The target is a phage tail protein from *Pseudomonas*, and the binder is a 64-residue helical minibinder. Everything described here, structures and outcomes alike, is computed by a structure prediction model; no experiment has tested it.

Target sequence: MDFIPPTLPQFPHHSTETVVVKLSALSDDLRLQVPDAQDTPANWEVYPILGPDPEQPEWQGVWEPTGVWNEALDDMLSLTGVELSVPRSALENYLNGSVELRYKFADESSLELSSEPLRLTIEA

Starting design, the first reference: NYYYYYRYYRYLSAKELWFILVALREEVQRTGDPEIRREYYAYFEFFRYRYRLHRLRKLRKLLQ

Predicted starting complex, target first:
Amino acid sequence: MDFIPPTLPQFPHHSTETVVVKLSALSDDLRLQVPDAQDTPANWEVYPILGPDPEQPEWQGVWEPTGVWNEALDDMLSLTGVELSVPRSALENYLNGSVELRYKFADESSLELSSEPLRLTIEA
Amino acid sequence: NYYYYYRYYRYLSAKELWFILVALREEVQRTGDPEIRREYYAYFEFFRYRYRLHRLRKLRKLLQ
């Protein structure tokens, strides 16, 4: 199953494959959206990763939930609009170069699934 | 380590573990403390297991 690339709300209208990120244009962390409707279980976590090999990320963020407990159902419900952050300091390591950004799911199995990449070109 | 977490939290339901995770995630965000982050990940492992059992119990009720 292929998970589509993340999108960057701070840089609208970028292609599905690449985007130029000017660090001077970031007032804070880089934000990325995990696209909705990918039919993942509500009990999975998701986190951002940087680097060319999703099995050996050069940097990874903190796990974020993809669901919330619903009292009426006595069960988890999937969230929409899941947003992750990459600190500016992690991007500074790639200044004047490029890096692949993915989100990666953590689940109860030993298999962890990563998205297709969005290639970031990092400028000052 | 897993033995420590297993002994203390083996009696908690999936729901109880979820709300502990919510509190730990907020603390990780507030402090950035790597030890609290490690605890958050450990609790998430226990939640995953308990949630699987929770789902199986609900499916069993549905199928009678």

In the model, the binder's helices 2 and 3 lie against the target. From helix 2, Trp18 packs among target Pro65, Gly67, Val68, Trp69 and Met76, while Ala14, Lys15 and Phe19 also touch Trp69. Lys15 pairs with target Glu71, and Arg25 with target Glu64. From helix 3, Tyr40, Tyr41 and Phe44 gather around target Trp63. Further along, Arg48 reaches target Asp107, and Tyr51, His54, Arg55 and Lys58 meet the strand residues from Leu73 to Met76. The surface thus offers exposed aromatic rings bordered by acidic side chains.

## Variant 1: positions 25, 44 and 48

The mutations are arginine 25 to threonine, phenylalanine 44 to methionine and arginine 48 to lysine. Together they are predicted to weaken binding greatly, so the reference stays. In the reference, Arg25 pairs with target Glu64, Phe44 packs on target Glu45 and Trp63, and Arg48 spans target Trp63 and Ala106 to Glu108. The variant has no reliably modelled placement, so its new contacts are unknown. Threonine's lack of charge probably costs the Glu64 pairing, but the three effects cannot be separated.

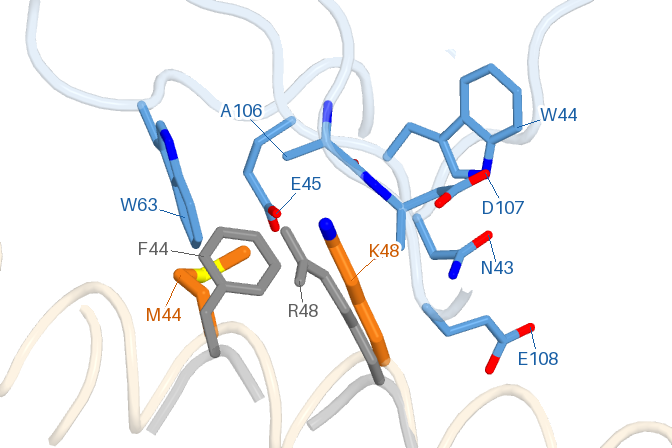
Arginine 48 to lysine and phenylalanine 44 to methionine, laid onto the earlier design's pose near target Glu45, Trp63 and Asp107, with old side chains gray, new ones orange and target residues blue. Here and below, any dashes link polar atoms that lie close in one sampled model; the text counts only contacts that most of the models share.

## Variant 2: positions 14, 19 and 48

Here alanine 14 becomes leucine, phenylalanine 19 becomes tryptophan and arginine 48 becomes histidine. Predicted affinity falls, and the reference is kept. Ala14 and Phe19 both pack on target Trp69, while the Arg48 side chain hydrogen-bonds to the backbone of target Asp107. The model does not settle on a trustworthy arrangement for the variant. Larger side chains at 14 and 19 may crowd Trp69, though the histidine could matter as much.

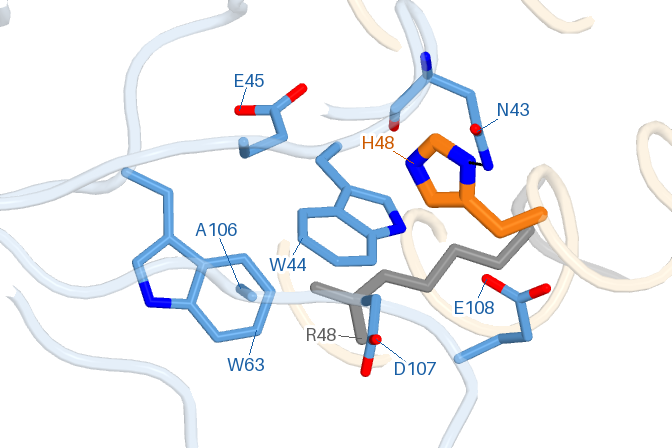
Arginine 48 to histidine, near target Trp63, Asp107 and Glu108.

## Variant 3: positions 40, 51 and 54

The mutations are tyrosine 40 to histidine, tyrosine 51 to phenylalanine and histidine 54 to phenylalanine. The set is expected to be a much weaker binder than the reference, which remains in place. Three side-chain hydrogen bonds are at stake: Tyr40 to the backbone of target Trp63, Tyr51 to target Asp75, and His54 to the backbone of target Asp74. Phenylalanine cannot make such bonds, a likely part of the loss. With the variant's pose uncertain, the share of each change stays open.

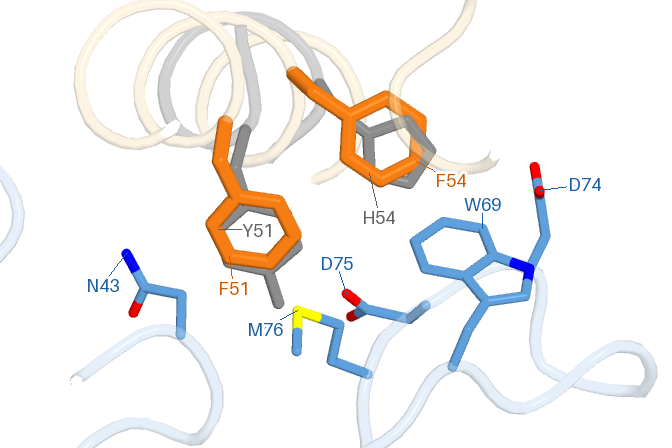
Tyrosine 51 to phenylalanine and histidine 54 to phenylalanine, near target Trp69, Asp74 and Asp75.

## Variant 4: positions 25, 37 and 48

Arginine 25 changes to threonine, arginine 37 to isoleucine and arginine 48 to lysine. The modelled interface deteriorates badly, and the reference does not change. Arg37 packs on target Val62, whereas Arg25 and Arg48 make the polar contacts already described. No dependable pose emerges to show what replaces them. Removing two positive charges beside an acidic surface is a plausible contributor, but this set cannot assign blame.

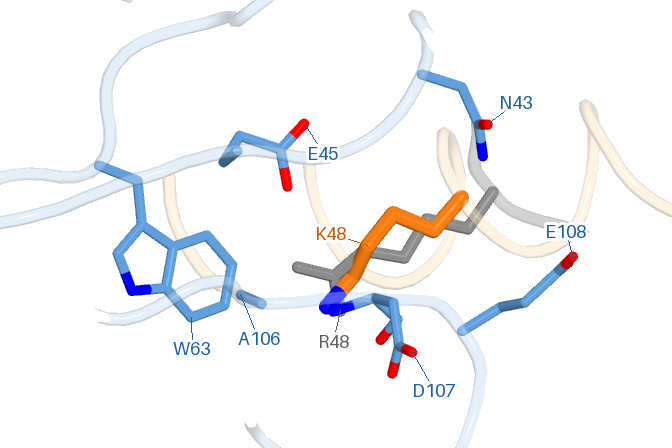
Arginine 48 to lysine, laid onto the earlier design's pose near target Asn43, Glu45 and Asp107.

## Variant 5: positions 15, 28 and 41

This variant combines lysine 15 to tyrosine, valine 28 to phenylalanine and tyrosine 41 to leucine. Predicted affinity is far lower, leaving the reference as it was. Lys15 packs on target Trp69 and forms a salt bridge with target Glu71; Val28 touches target Val62, and Tyr41 touches target Trp63. The variant's own contacts cannot be read with confidence. Tyrosine at 15 carries no positive charge for Glu71, which may hurt, alongside the two changes of size and shape.

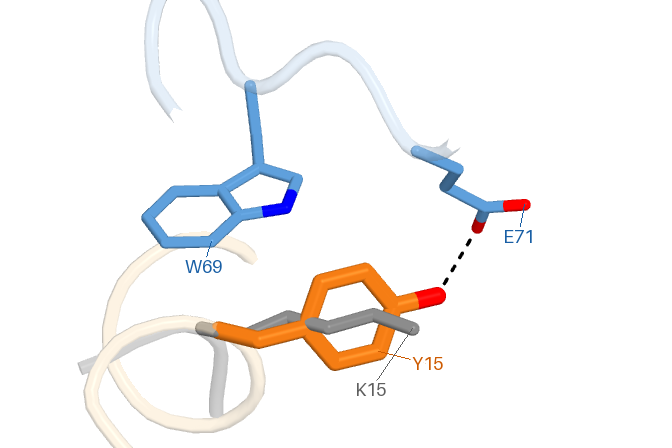
Lysine 15 to tyrosine, near target Trp69 and Glu71.

## Variant 6: position 29

A single mutation, glutamine 29 to asparagine, leaves predicted affinity essentially unchanged, and the reference is retained. Gln29 only grazes target Glu64, and Asn29 does the same. Both side chains are neutral and polar, so a small shortening at this margin probably has little to disturb.

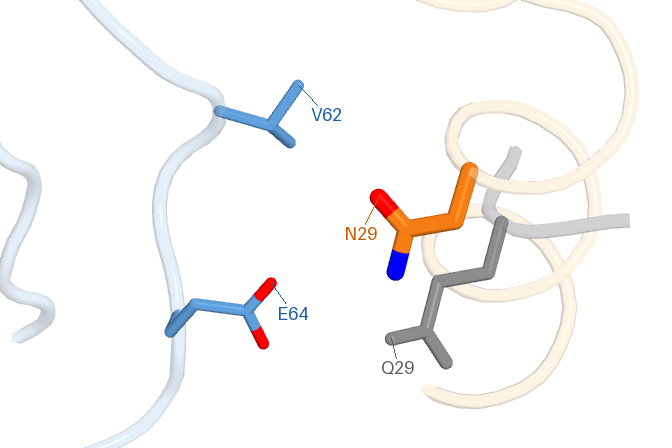
Glutamine 29 to asparagine, near target Val62 and Glu64.

## Variant 7: position 40

Tyrosine 40 to alanine, made alone, is predicted to weaken binding, so the reference stands. Tyr40 packs on target Trp63 and hydrogen-bonds to its backbone through the side chain. Alanine has neither the ring nor the hydroxyl, which probably accounts for the loss. The variant's placement is itself uncertain, but here only one residue has changed.

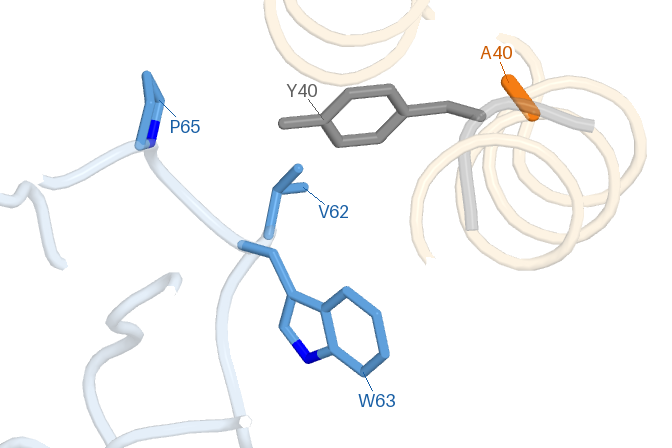
Tyrosine 40 to alanine, laid onto the earlier design's pose near target Val62, Trp63 and Pro65.

## Variant 8: positions 15, 47 and 58

The changes are lysine 15 to arginine, phenylalanine 47 to valine and lysine 58 to arginine. This variant is expected to be a much weaker binder; the reference holds. Lys15 pairs with target Glu71, Phe47 packs on target Asn43, and Lys58 pairs with target Asp75 while bonding to the backbones of Leu73 and Asp74. The model gives no firm picture of the new contacts. Since both lysine replacements keep their positive charge, charge alone does not explain the drop; the smaller, non-aromatic Val47 may contribute.

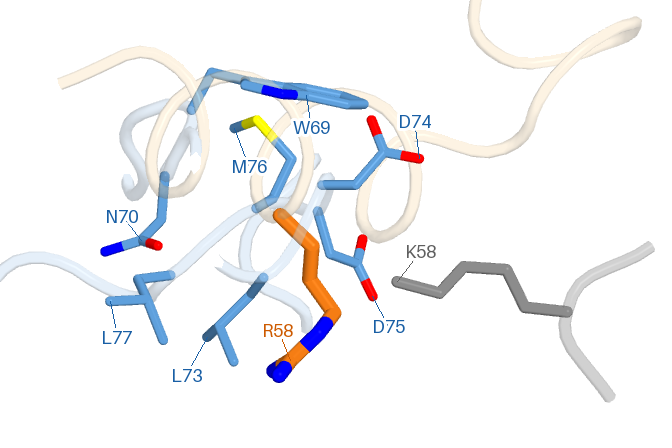
Lysine 58 to arginine, laid onto the earlier design's pose near target Leu73, Asp74 and Asp75.

## Variant 9: position 21

Leucine 21 to valine, a single mutation in helix 2, is predicted to strengthen binding greatly. It becomes the new reference. Neither Leu21 nor Val21 has a steady contact with the target. Elsewhere, binder Phe44 gains packing on target Trp44 and Pro65, and binder Glu45 gains packing on target Trp63, while Val28 loses target Val62. The smaller Val21 may let the helices settle differently, but the contacts do not show how.

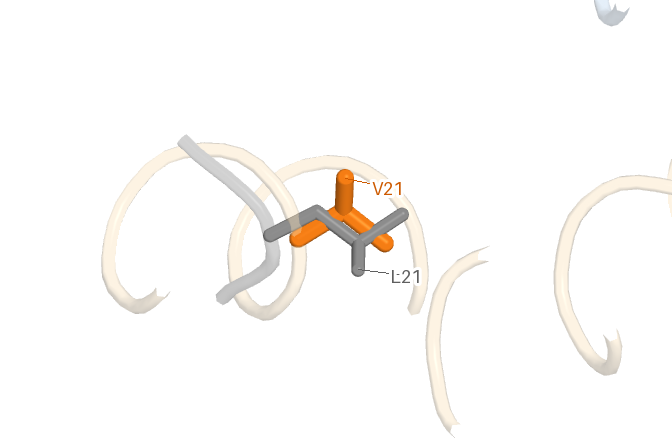
Leucine 21 to valine, with no target residue close enough to be drawn.

## Variant 10: positions 37, 47 and 55

On the new reference, arginine 37 becomes lysine, phenylalanine 47 becomes lysine and arginine 55 becomes leucine. Predicted affinity falls steeply, and the Val21 design remains the reference. Arg37 only brushes target Val62, but Phe47 packs on target Asn43 and Met76, and Arg55 forms a salt bridge with target Asp75. The variant cannot be placed with assurance. Leucine cannot pair with Asp75, and lysine is a poor substitute for a ring against Met76; either could underlie the result.

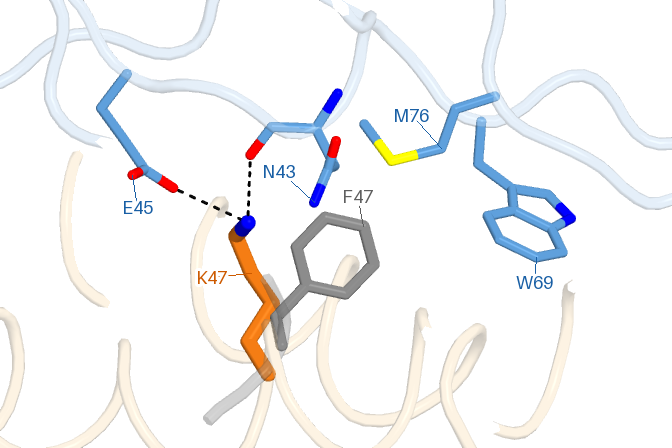
Phenylalanine 47 to lysine, near target Asn43, Trp69 and Met76.

## Variant 11: position 44

Phenylalanine 44 to glutamate, tested alone, is predicted to weaken binding severely, and the reference is unchanged. Phe44 packs on target Trp44, Glu45, Trp63 and Pro65. Glu44 still touches Glu45 and Trp63, but loses the other two and brings like charge close to target Glu45. That repulsion, with the loss of the ring, likely explains the fall. Nearby, Tyr41 loses its hydrogen bond to the Trp63 backbone, and the backbone of Arg48 loses its bond to target Asn43.

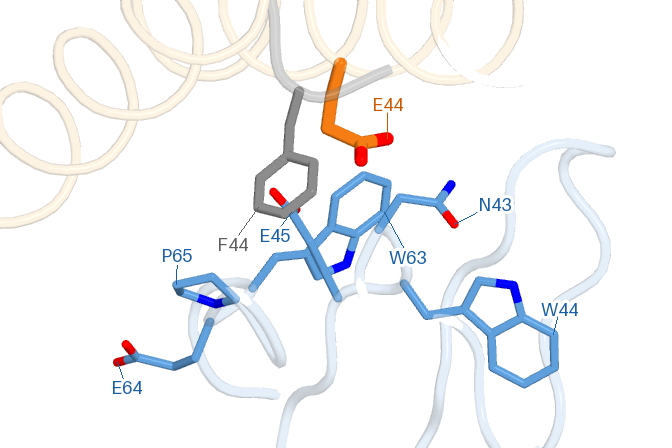
Phenylalanine 44 to glutamate, near target Trp44, Glu45, Trp63 and Pro65.

## Variant 12: positions 15, 45 and 58

The mutations are lysine 15 to aspartate, glutamate 45 to phenylalanine and lysine 58 to histidine. Predicted affinity is much lower, and the reference carries on. Lys15 pairs with target Glu71, binder Glu45 packs on target Trp63, and Lys58 bonds to the backbones of target Leu73 and Asp74. No solid pose is available for comparison. Aspartate at 15 would set negative charge against Glu71, a likely but not isolated cause.

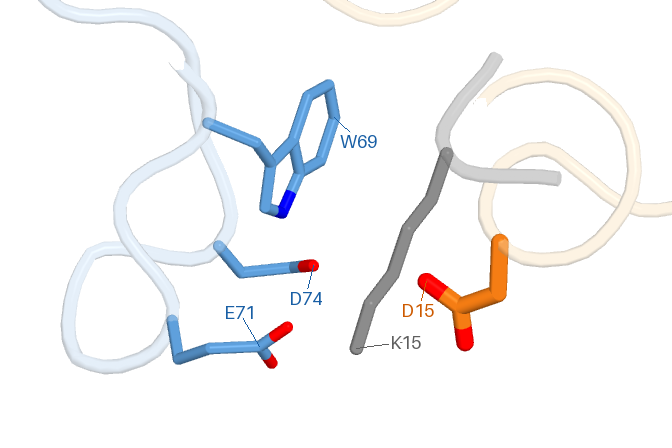
Lysine 15 to aspartate, laid onto the earlier design's pose near target Trp69, Glu71 and Asp74.

## Variant 13: positions 28, 41 and 48

Valine 28 changes to isoleucine, tyrosine 41 to tryptophan and arginine 48 to isoleucine. The modelled interface deteriorates sharply; the reference persists. Val28 barely reaches target Val62, but Tyr41 packs on target Val62 and Trp63 and bonds to the Trp63 backbone. Arg48 pairs with target Glu45 and bonds to the backbone of Asp107. Isoleucine can do neither of the latter, a probable factor, though the variant's contacts are unresolved and Trp41 changes too.

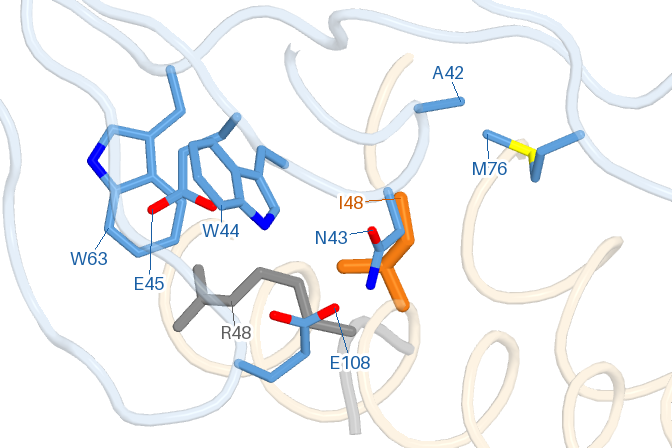
Arginine 48 to isoleucine, laid onto the earlier design's pose near target Asn43, Glu45 and Glu108.

## Variant 14: positions 40, 44 and 47

Here tyrosine 40 becomes phenylalanine, phenylalanine 44 becomes histidine and phenylalanine 47 becomes serine. The combination is expected to be a far weaker binder, so the reference stays put. Phe40 keeps its packing on target Trp63 but loses the hydrogen bond to that residue's backbone. His44 gains a hydrogen bond to target Glu45 yet gives up Trp44 and Pro65, and Ser47 holds nothing steadily. The combined loss of nonpolar packing seems the simplest reading.

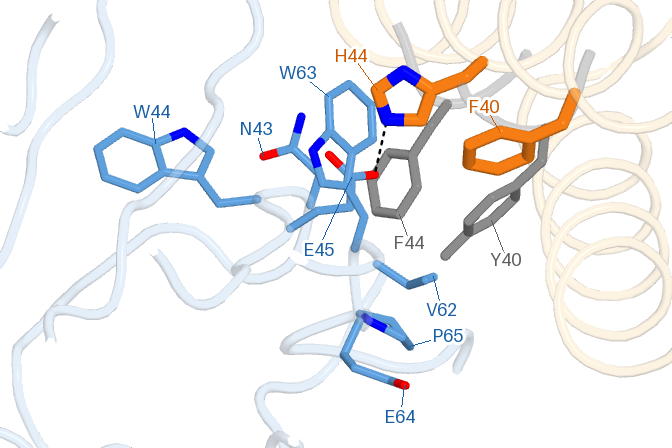
Phenylalanine 44 to histidine and tyrosine 40 to phenylalanine, near target Trp44, Glu45, Trp63 and Pro65.

## Variant 15: positions 51, 52 and 54

The mutations are tyrosine 51 to methionine, arginine 52 to asparagine and histidine 54 to leucine. Predicted affinity is lower, and the reference remains. Met51 still packs on target Asn43 and Trp69 but loses Asp75 and Met76. Asn52 exchanges packing on target Glu108 for a hydrogen bond to Asn43, and Leu54 loses its contacts with Trp69 and Asp74. Methionine and leucine cannot replace the lost side-chain hydrogen bonds, which probably outweighs the gain at Asn43.

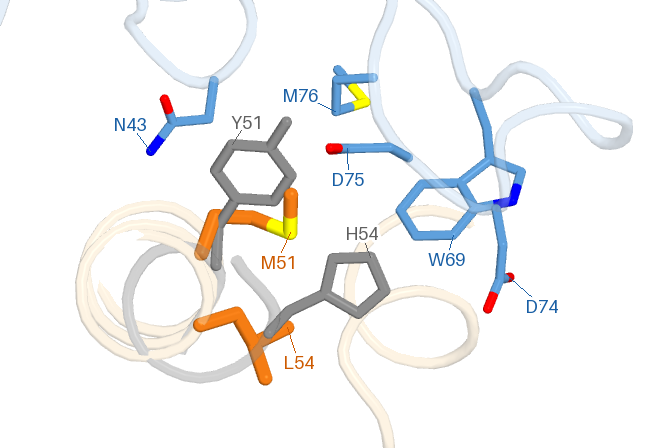
Tyrosine 51 to methionine and histidine 54 to leucine, near target Asn43, Trp69, Asp74 and Asp75.

## Variant 16: position 37

Arginine 37 to isoleucine, now alone, leaves predicted affinity about level, and the reference is not replaced. Arg37 and Ile37 each touch target Val62 only lightly. With so little contact on either side of the change, losing the charge probably matters little here.

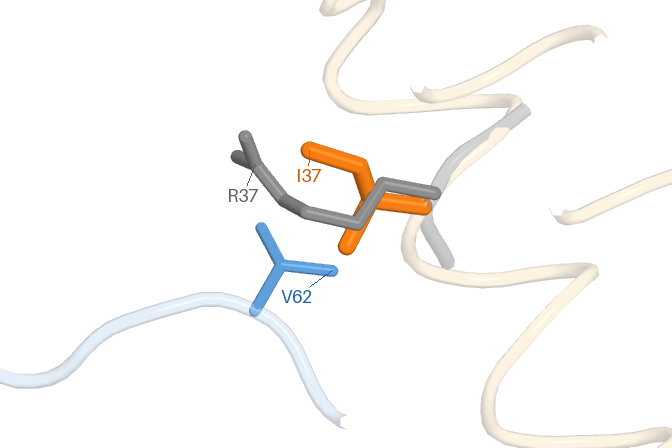
Arginine 37 to isoleucine, near target Val62.

## Variant 17: position 45

Glutamate 45 to glutamine produces little change in predicted affinity, and the reference is kept. Gln45 packs on target Trp63 just as Glu45 does. Nearby, Arg48 gains a salt bridge with target Glu108 but loses its bond to the Asp107 backbone, and Arg52 loses packing on Glu108. The shared packing on Trp63 suggests that the charge at 45 is not essential.

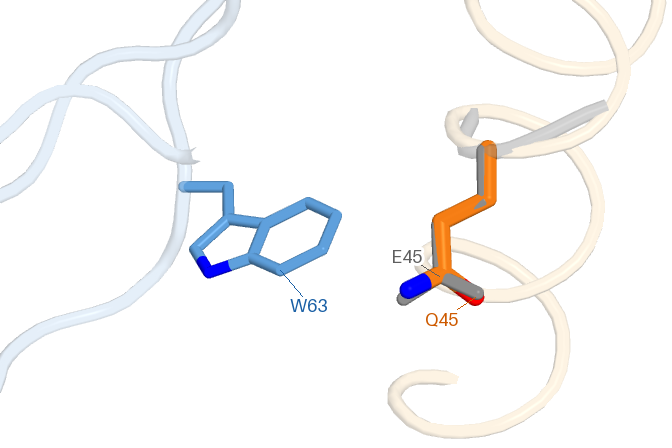
Glutamate 45 to glutamine, near target Trp63.

## Variant 18: positions 18, 25 and 41

This set contains tryptophan 18 to tyrosine, arginine 25 to asparagine and tyrosine 41 to methionine. It is predicted to weaken binding greatly, so the reference survives. Tyr18 keeps target Pro65, Trp69 and Met76 and gains a bond to the Gly67 backbone, but Asn25 loses the Glu64 salt bridge and Met41 has no steady contact. The whole pose shifts, and Tyr40 leaves target Trp63. Lost charge at 25 and a lost ring at 41 may both contribute.

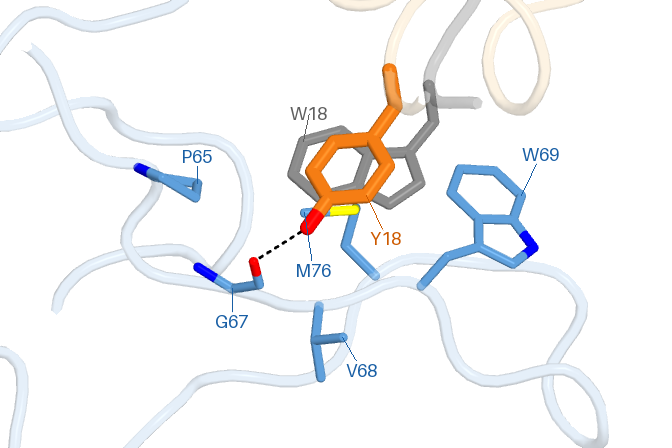
Tryptophan 18 to tyrosine, near target Pro65, Gly67, Trp69 and Met76.

## Variant 19: positions 18, 37 and 48

The mutations are tryptophan 18 to phenylalanine, arginine 37 to isoleucine and arginine 48 to lysine. Together they are predicted to strengthen binding, and this variant becomes the reference. Phe18 keeps target Val68, Trp69 and Met76 while giving up Pro65 and Gly67. Lys48 retains the salt bridge with target Glu45 and the bond to the Asp107 backbone. Preserved aromaticity at 18 and charge at 48 fit the result, but do not explain why it improves. Isoleucine 37 alone changed little, so the gain probably lies with the other two or with the combination.

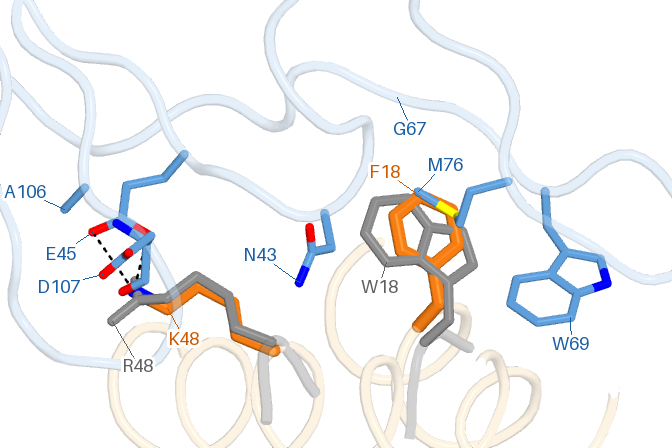
Arginine 48 to lysine and tryptophan 18 to phenylalanine, near target Glu45, Trp69, Met76 and Asp107.

## The final design and its lessons

The last reference is the best design overall, with a predicted affinity far higher than that of the start. It carries Phe18, Val21, Ile37 and Lys48.

Final sequence: NYYYYYRYYRYLSAKELFFIVVALREEVQRTGDPEIIREYYAYFEFFKYRYRLHRLRKLRKLLQ

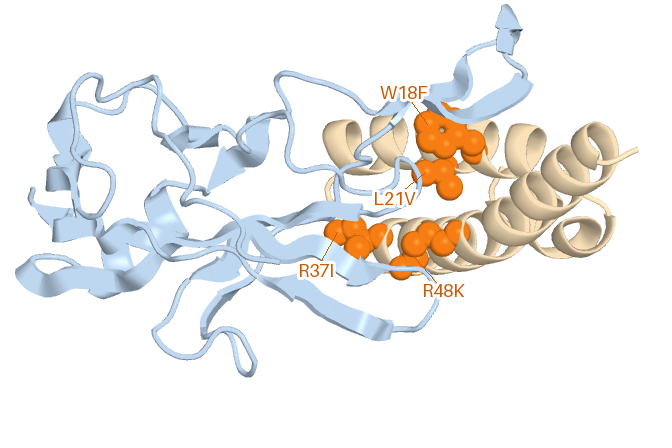
The whole final complex, with the target pale blue, the binder pale orange and the side chains that differ from the start shown as orange spheres.

This target wants aromatic side chains set among well-placed positive charges. The predictions favor an aromatic residue at 44, packed around target Trp44, Trp63 and Pro65; glutamate there is costly even by itself. They also favor tyrosine at 40, where alanine alone weakens the modelled interface. Tyr41 and Phe47 appear to support the same surface, though their replacements were only tried in company. At 18, phenylalanine is compatible with the best design, while the tyrosine result is clouded by its partners.

Toward the acidic residues, the predictions favor keeping positive charge at 15, 25, 48, 55 and 58, facing target Glu71, Glu64, Glu45 and Asp75 in turn, with the last shared by 55 and 58. The evidence is suggestive, since every change at these positions came with others. Charge is not sufficient either: lysine at 48 appears in both failing and successful sets, and arginine at 15 and 58 sits in a failing one. Tyr51 and His54 seem worth keeping for their hydrogen bonds to target Asp75 and the Asp74 backbone, with the same caution.

Positions 29, 37 and 45 tolerate the single changes tried. Position 21 is a reminder to look beyond the contact surface: valine there brings a large predicted gain without touching the target. What to avoid, on these predictions, is negative charge near target Glu45, and probably near Glu71, along with the loss of the rings around Trp63.